Target sequence, a nicotinamidase-related amidase from Actinomycetes: MAQALLVVDVQRGFVSGADAVLAAPTLLRTLDGLVAAARAADALVVHLQNDGPPGEPDEPHTPGWELAIAPRDGEPVLRKTEDDPFAETDLAALLSGHGVTRMAVCGLLSEFCVSAAARGALDRGFRVVLPHDAHATYDVPAGPGSAGVPAALASRAAEWALGDAIEIVATAAEVRFTQP

Starting sequence, a 68-residue minibinder: MIEFDFEFKEGGSAEENLRELREKYNEWYRQPTSKEDLRLLNHAFIALVQHIAEGITPEELEEALSRR

Predicted structure:
């Protein structure tokens, strides 16, 4: 059972308005359900909030930077500037201090911060479950030798790249939570 | 300097090329990496997965991605 949920960079600029990922409405419904399940089981819910550069959708203290899923009292919010949320944050100490050994990861973007969060946790000896329907990204744009890649394949490739160490489950609804 | 080089094996199956690609990606990923280099690596990896996928059916792709 997962003792914690990492909610990675679920910020308004990525899920609404001009820069929303295509999957945003479906993703937000899935994430609402996943967060509700974690809360009902008294699992530790940790919100990661990325501080993007000026002009980006997640520029600090702009509307897009704000979390799309409101934290409750007792749910830590950790700000970060790197894709890896363990880099230069208190995340590892926070999780270990609560006795967490297994967590679920969700949010945005599949091949960036979500993947980095999963790898950072795995590298530190945590067990990680990643629901296939609980992360998303943008289409990869065209470039040299590539006409671009649809977001769905980009998300699938990102989770597949994590290898045998990650537990991929088909749906967020399959995740079972418990308190740490 | 970190360079991500990947060459398809002549006559290799999609499953073999995907497995080799993932192994190379993860080897590179473990090196000290700037944010910009990681962005380029991620997009290069995904583009190469798409390239292999174009040569097979969606069912064949999913089966290949379901194996270790």
């Amino acid at each position: 059972m997962a003792q914690a949920l990492l909610v990675v960079d679920v910020q308004r600029g990525f899920v609404s308005g001009a820069d929303a990922v295509l999957a945003a409405p479906t993703l937000l419904r899935t994430l609402d359900g996943l967060v509700a399940a974690a809360r009902a089981a008294d699992a530790l819910v940790v919100h990661l909030q990325n501080d993007g550069p000026p002009g980006e959708p997640d520029e600090p203290h702009t509307p897009g930077w704000e979390l799309a899923i409101a934290p409750r009292d007792g749910e830590p919010v950790l700000r970060k500037t790197e894709d890896d949320p363990f880099a230069e944050t208190d995340l590892a100490a926070l999780l270990s201090g609560h006795g967490v050994t297994r967590m679920a990861v969700c949010g945005l973007l599949s091949e960036f911060c979500v993947s980095a969060a999963a790898r950072g946790a795995l590298d530190r000896g945590f067990r990680v479950v990643l629901p296939h329907d609980a992360h998303a990204t943008y289409d990869v744009p065209a470039g040299p030798g590539s006409a671009g890649v649809p977001a769905a394949l980009a998300s699938r490739a990102a989770e597949w790249a994590l290898g045998d160490a990650i537990e991929i489950v088909a749906t967020a609804a399959e995740v079972r939570f418990t308190q740490p | 300097m970190i360079e991500f080089d990947f060459e398809f094996k002549e006559g290799g199956s999609a499953e073999e090329n995907l497995r080799e690609l993932r192994e190379k990606y993860n080897e590179w990923y473990r090196q000290p990496t700037s944010k910009e280099d990681l962005r380029l690596l991620n997009h290069a990896f995904i583009a190469l997965v798409q390239h292999i996928a174009e040569g097979i059916t969606p069912e064949e792709l999913e089966e290949a991605l379901s194996r270790r």

The site combined a largely nonpolar helical surface of the target (Leu153, Ala154, Ala157, Trp160 and Ala161) with a patch around Glu111, Phe112, Val140 and Val149. Binder helix 2 spanned both, while helices 1 and 3 met Trp160. Target Asp83, Arg119 and Arg156 supplied charged partners. All structures and binding effects described here were computed rather than measured, and remain predictions, however plausible.

## Design 1

With the starting sequence as baseline, R19L, R22K, F45H and I46F made binding far less likely, by the model. Binder Phe45 had rested against target Ala157, Trp160 and Ala161, and Ile46 against Val140, Val149 and Ala154. A polar histidine and a bulkier phenylalanine may have fitted these surfaces poorly, but no reliable complex emerged to show this.

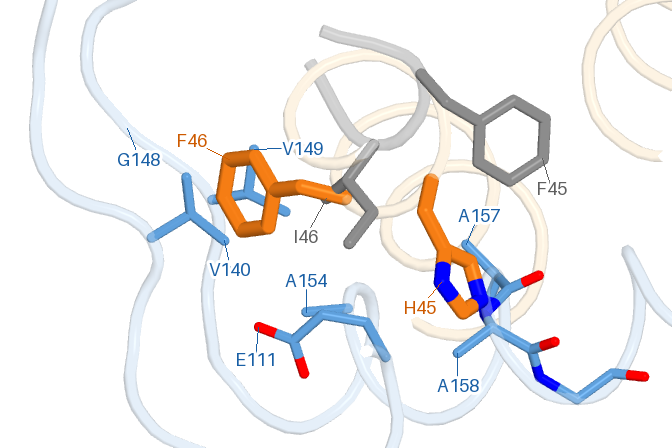
I46F and F45H overlaid on the baseline pose near target Val140, Val149 and Ala157, with old side chains gray, new ones orange and target residues blue. The close-ups each come from a single predicted structure, whose polar contacts are dashed; only those that persist from model to model count as bonds in the text.

## Design 2

Computed binding fell sharply with F45K and I46V, and the binder could not be placed with confidence. Lysine would have brought a charge onto the nonpolar surface around target Ala157, while valine shortened the side chain reaching Val149. Either could have contributed.

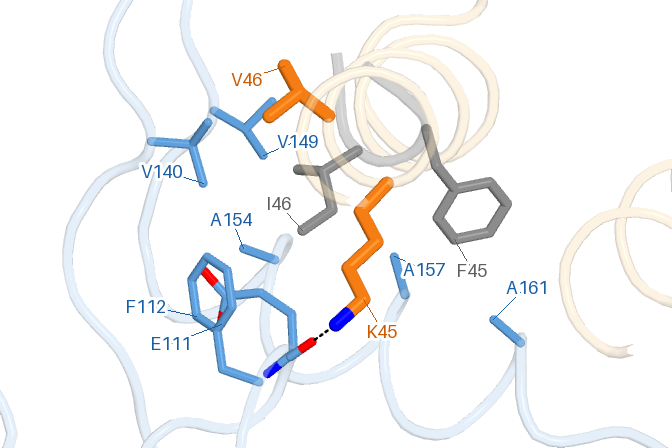
I46V and F45K beside target Val140, Val149, Ala157 and Ala161.

## Design 3

L18W and L65E gave a much lower predicted affinity. Both binder leucines had lain against target Trp160, and Leu65 also against Arg156. The new arrangement was uncertain, but added bulk at one position and charge at the other plausibly disturbed packing around the indole ring.

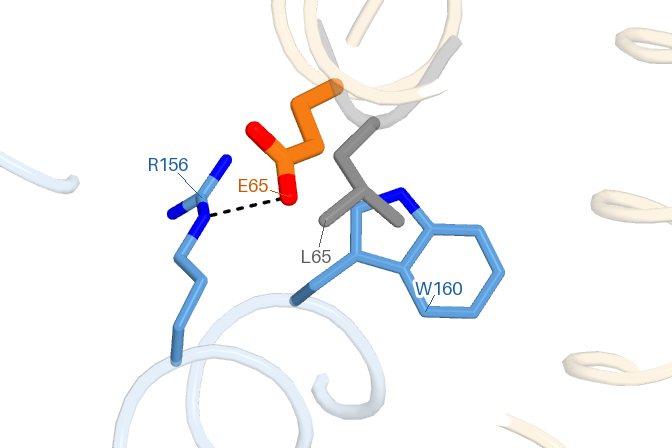
L65E with target Arg156 and Trp160.

## Design 4

The design carrying R19K, N26Q, H43Q and E54D was expected to be a far weaker binder. Binder Gln26 preserved the hydrogen bonds to target Arg119 and the Ala161 backbone, while positions 19 and 54 made no lasting contact. Gln43 still touched target Phe112, but both it and Ile46 lost Val140. That loss may have outweighed new salt bridges to target Asp83 and Asp164.

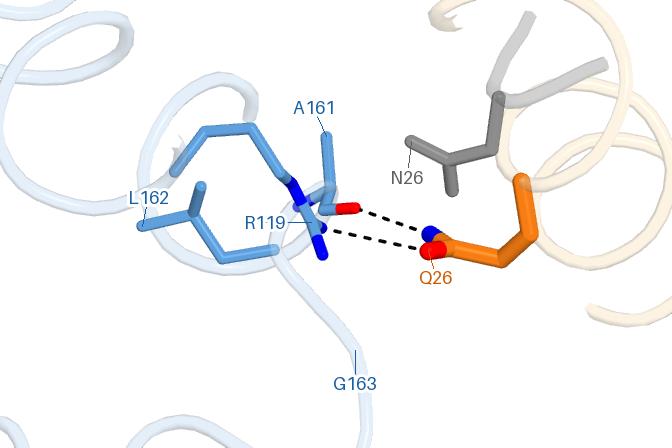
N26Q with target Arg119 and Ala161.

## Design 5

R22G, K35E, V49L and L65E greatly reduced computed binding, leaving no dependable pose. Glycine removed the binder side chain that had hydrogen-bonded to the backbone of target Trp160, and Glu35 reversed a charge formerly paired with Asp83. Both were plausible costs, although neither was tested alone.

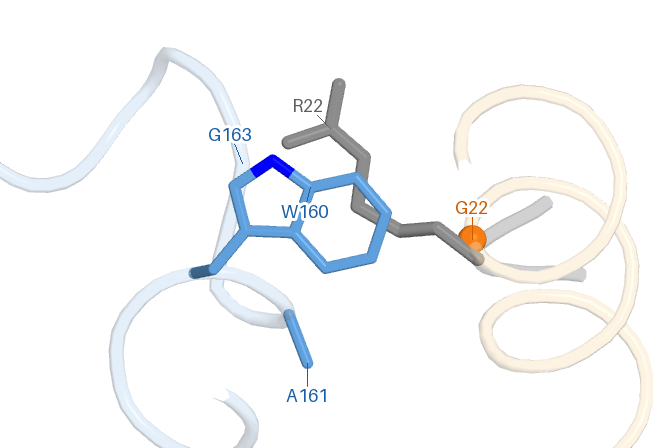
R22G superimposed on the baseline pose near target Trp160, Ala161 and Gly163.

## Design 6

With L18Q and L65Y, the design was much less likely to bind, by the model. Its placement was unresolved. As in design 3, both binder leucines flanking target Trp160 had been replaced, suggesting that at least one mattered for its aliphatic shape.

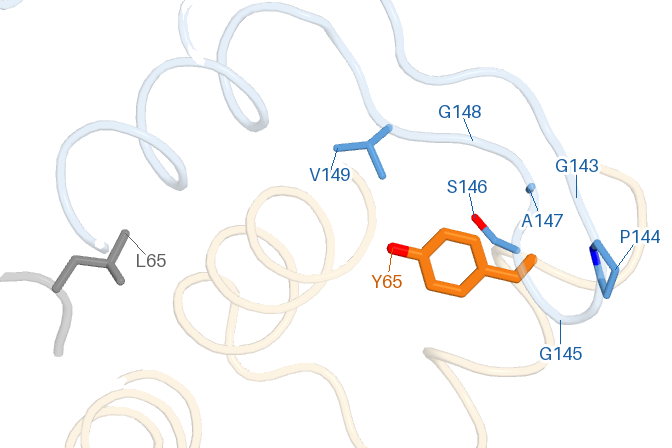
L65Y overlaid on the baseline pose, with the target loop from Gly143 to Val149.

## Design 7

Predicted affinity was far lower after Y25W and N42Y. Binder Tyr25 had contacted target Ala161, and Asn42 had hydrogen-bonded to the Glu111 backbone beside Phe112. The larger rings may have crowded the interface, though no trustworthy structure was available to confirm it.

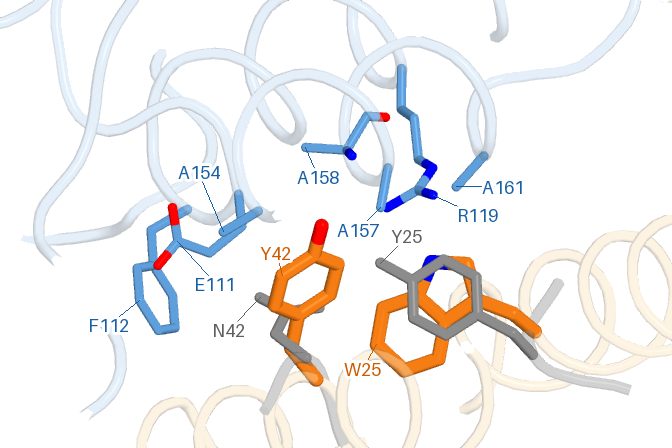
N42Y and Y25W among target Glu111, Phe112, Arg119 and Ala161.

## Design 8

N26R and A47L sent computed binding steeply down. Binder Arg26 lost the hydrogen bonds to target Arg119 and Ala161, possibly through repulsion between the arginines, and Leu47 only grazed the target. Binder Ile46 also lost Val140, while Arg39 replaced Lys35 in the salt bridge to Asp83.

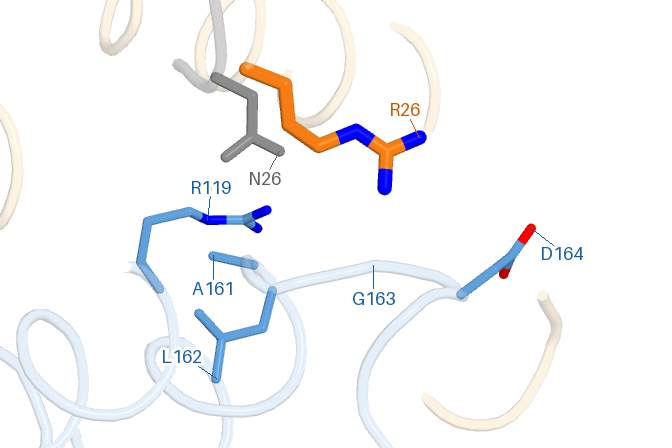
N26R near target Arg119, Ala161 and Asp164.

## Design 9

R22W and E62D raised predicted affinity. Binder Trp22 lay against target Trp160, Ala161 and Gly163 and hydrogen-bonded to the Ala161 backbone, whereas Asp62 gave up the salt bridge to Arg156. Elsewhere, binder Arg30, Arg39 and His43 gained polar contacts with target Asp123, Asp83 and Glu111, respectively, as Asn26 and Lys35 lost theirs. The broad indole and the rearranged contacts may together have outweighed the losses. Both mutations were carried into the new baseline.

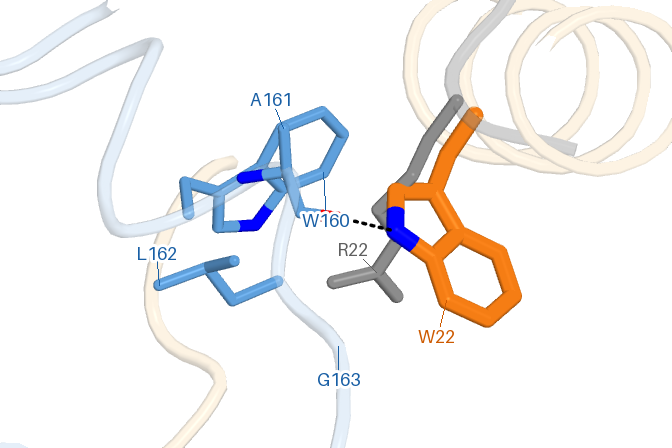
R22W with target Trp160, Ala161 and Gly163.

## Design 10

W22R and L38R were expected to yield a weaker binder than the new baseline. Arg38 had no lasting target partner. Binder Arg22 and Asn26 recovered their original hydrogen bonds, but the polar contacts gained by Arg30, Arg39 and His43 disappeared, which may explain the decline.

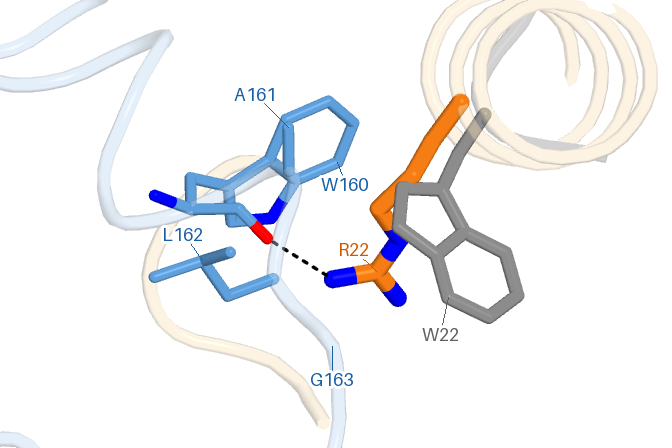
W22R beside target Trp160, Ala161 and Gly163.

## Design 11

By the model, N26Q and N42D made binding far less likely, and the bound geometry was uncertain. Binder Asn26 had no persistent contact in this baseline, whereas Asn42 hydrogen-bonded to the backbone of target Glu111. Aspartate lacks the amide donor and adds charge near that glutamate, a possible cost in this particular background.

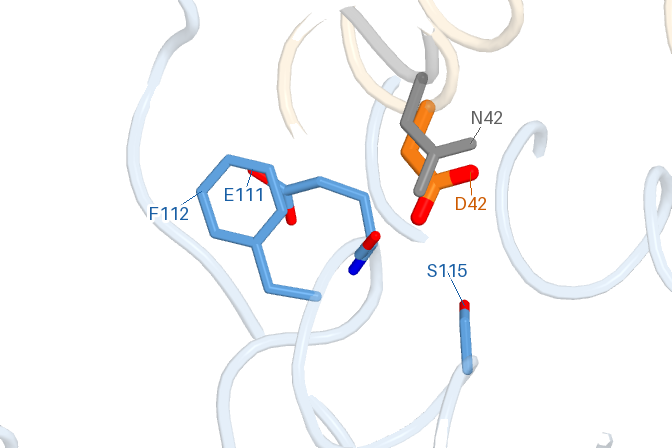
N42D laid over the baseline pose near target Glu111, Phe112 and Ser115.

## Design 12

Computed binding went down with D5E and W22R. Binder position 5 stayed out of the interface. Arg22 again bonded to the target Trp160 backbone and Asn26 regained its hydrogen bonds, but Arg39 lost its salt bridge to Asp83 and His43 lost Glu111. Together with design 10, this suggested that tryptophan suited position 22 better in this background.

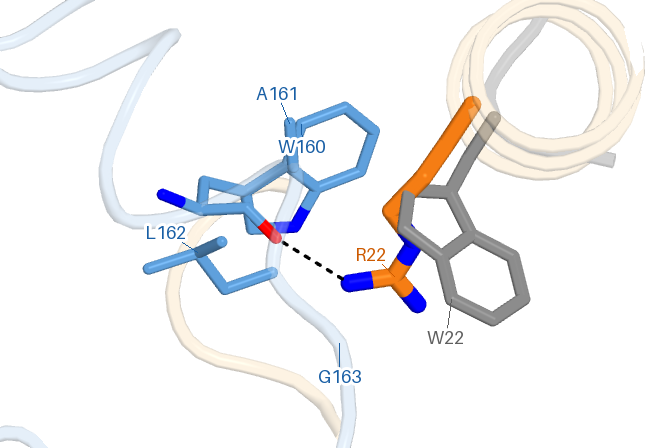
W22R against the target segment from Trp160 to Gly163.

## Design 13

L48M and A53G lowered predicted affinity greatly and gave no reliable complex. The contacts did not explain this, since binder Leu48 had no regular target partner and Ala53 only brushed Leu153. Glycine's flexibility or altered internal packing might have destabilized helix 2.

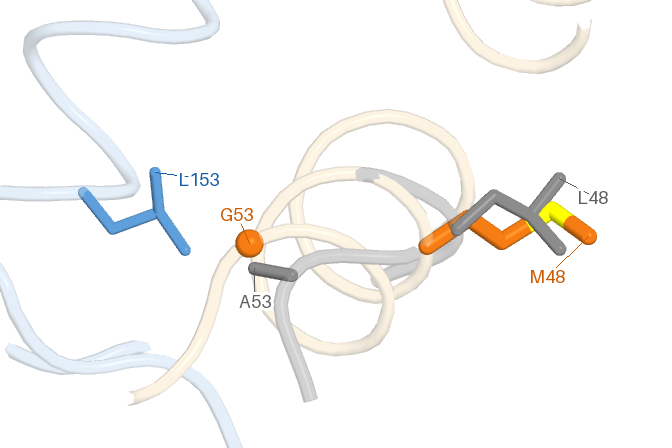
A53G and L48M superimposed on the baseline pose, with target Leu153.

## Design 14

A much weaker binder was expected from Y25F, Q50Y, L65A and R67M. Binder Gln50 had lain along target Val149 and Leu153, where tyrosine may have been too bulky, and Ala65 removed most of a side chain covering Arg156 and Trp160. Without a credible pose, the cause remained open.

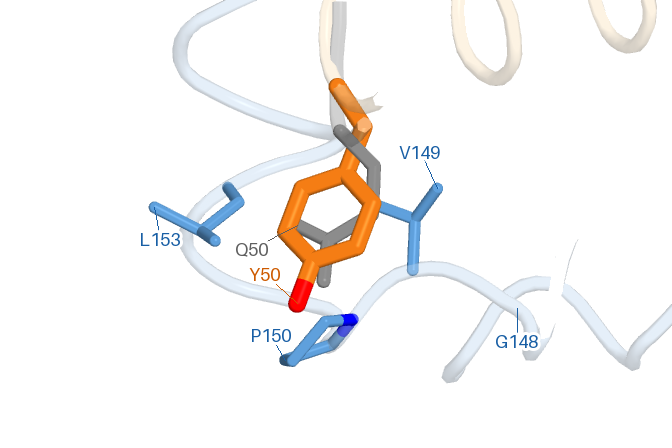
Q50Y near target Val149, Pro150 and Leu153.

## Design 15

With W22R, T33S, N42D and F45M, computed binding went up. Binder Met45 kept target Ala157 and Ala161 but left Trp160, which Val49 now reached. Asp42 touched Phe112 instead of bonding to Glu111, Arg22 and Asn26 recovered their starting hydrogen bonds, and Ser33 made no lasting contact. W22R and N42D had previously accompanied predicted losses, so the flexible methionine may have allowed a different fit, although no design isolated it. All four mutations entered the baseline.

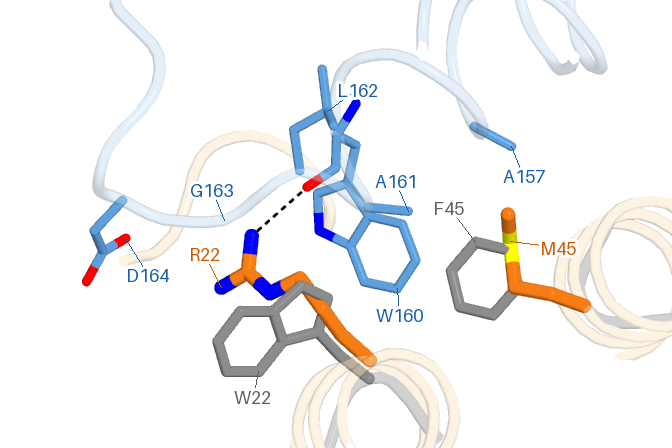
W22R and F45M with target Ala157, Trp160, Ala161 and Gly163.

## Design 16

K9D and E20A left predicted affinity essentially unchanged. Neither binder position engaged the target consistently before or after, in keeping with that result, and the mutations were not retained.

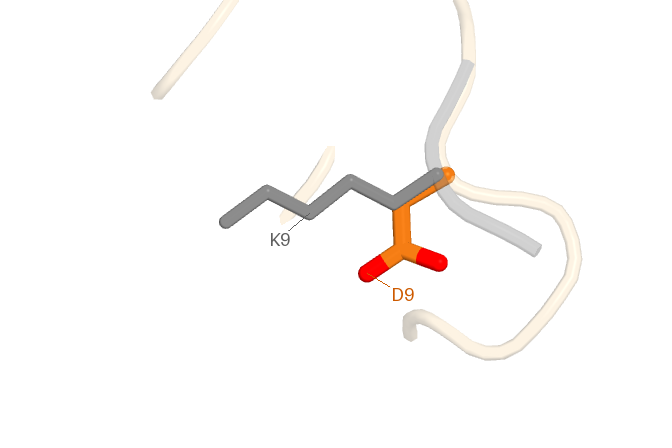
K9D, with no target residue near enough to be drawn.

## Design 17

R39A and D42M made the design far less likely to bind, by the model, with no well-defined pose. Both original binder residues had touched target Phe112, and Arg39 had also paired with Asp83. Alanine could not form that salt bridge, a likely cost, though Met42 may have contributed too.

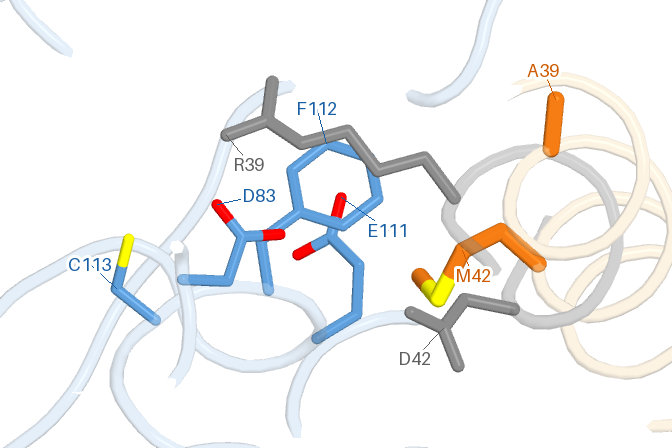
R39A and D42M overlaid on the baseline pose near target Asp83, Glu111 and Phe112.

## Design 18

Computed binding dropped heavily after N26M, I46L, A47L and L61I, and no convincing complex was obtained. Binder Met26 could not reproduce the hydrogen bonds to target Arg119 and Ala161, and Leu46 changed the branching against Val149 and Ala154. These seemed likelier causes than the marginal contacts at positions 47 and 61.

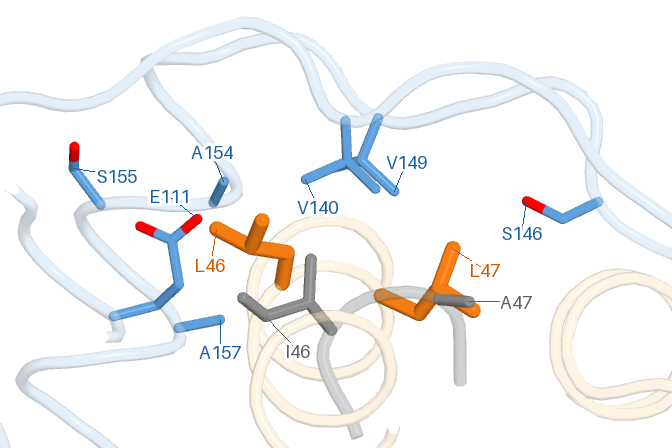
I46L and A47L laid over the baseline pose near target Val140, Ser146, Val149 and Ala154.

## Final design and site preferences

Design 15 was the best overall, with higher predicted affinity than the start and a confidently modelled interface. Its net mutations were T33S, N42D, F45M and E62D.

Final sequence: MIEFDFEFKEGGSAEENLRELREKYNEWYRQPSSKEDLRLLDHAMIALVQHIAEGITPEELDEALSRR

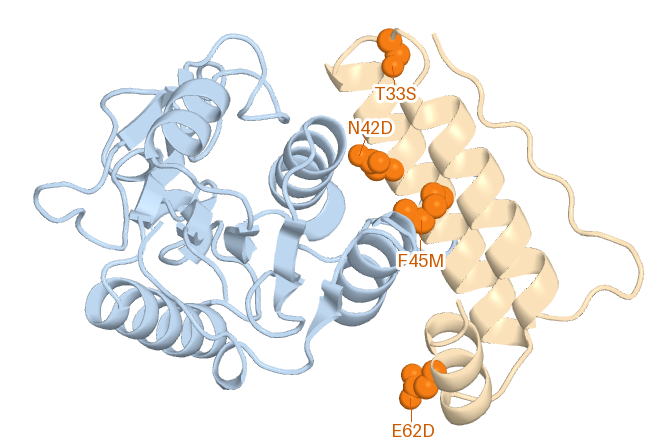
The final complex, with the target pale blue, the binder pale orange and side chains differing from the start as orange spheres.

The predictions favored close, mostly nonpolar coverage of target Ala157, Trp160 and Ala161 by binder Leu18, Tyr25, Met45, Val49 and Leu65, with Ile46 and Gln50 extending over Val149. Position 22 suited a large side chain able both to pack against Trp160 and to hydrogen-bond to the nearby backbone, either tryptophan or arginine depending on the background.

Around this core, the favored polar pairs were binder Asn26 with target Arg119 and the Ala161 backbone, Arg39 with Asp83, and His43 with Glu111. Position 42 accommodated a compact polar residue, although aspartate was favored only with the other mutations of design 15. The salt bridge to target Arg156 appeared dispensable.

The predictions argued against polar or charged residues at binder position 45, bulky ones at 42, replacement of Leu18, Asn26, Ile46 or Leu65, and glycine in the helices. Because every design combined mutations, these preferences were inferences from groups of changes.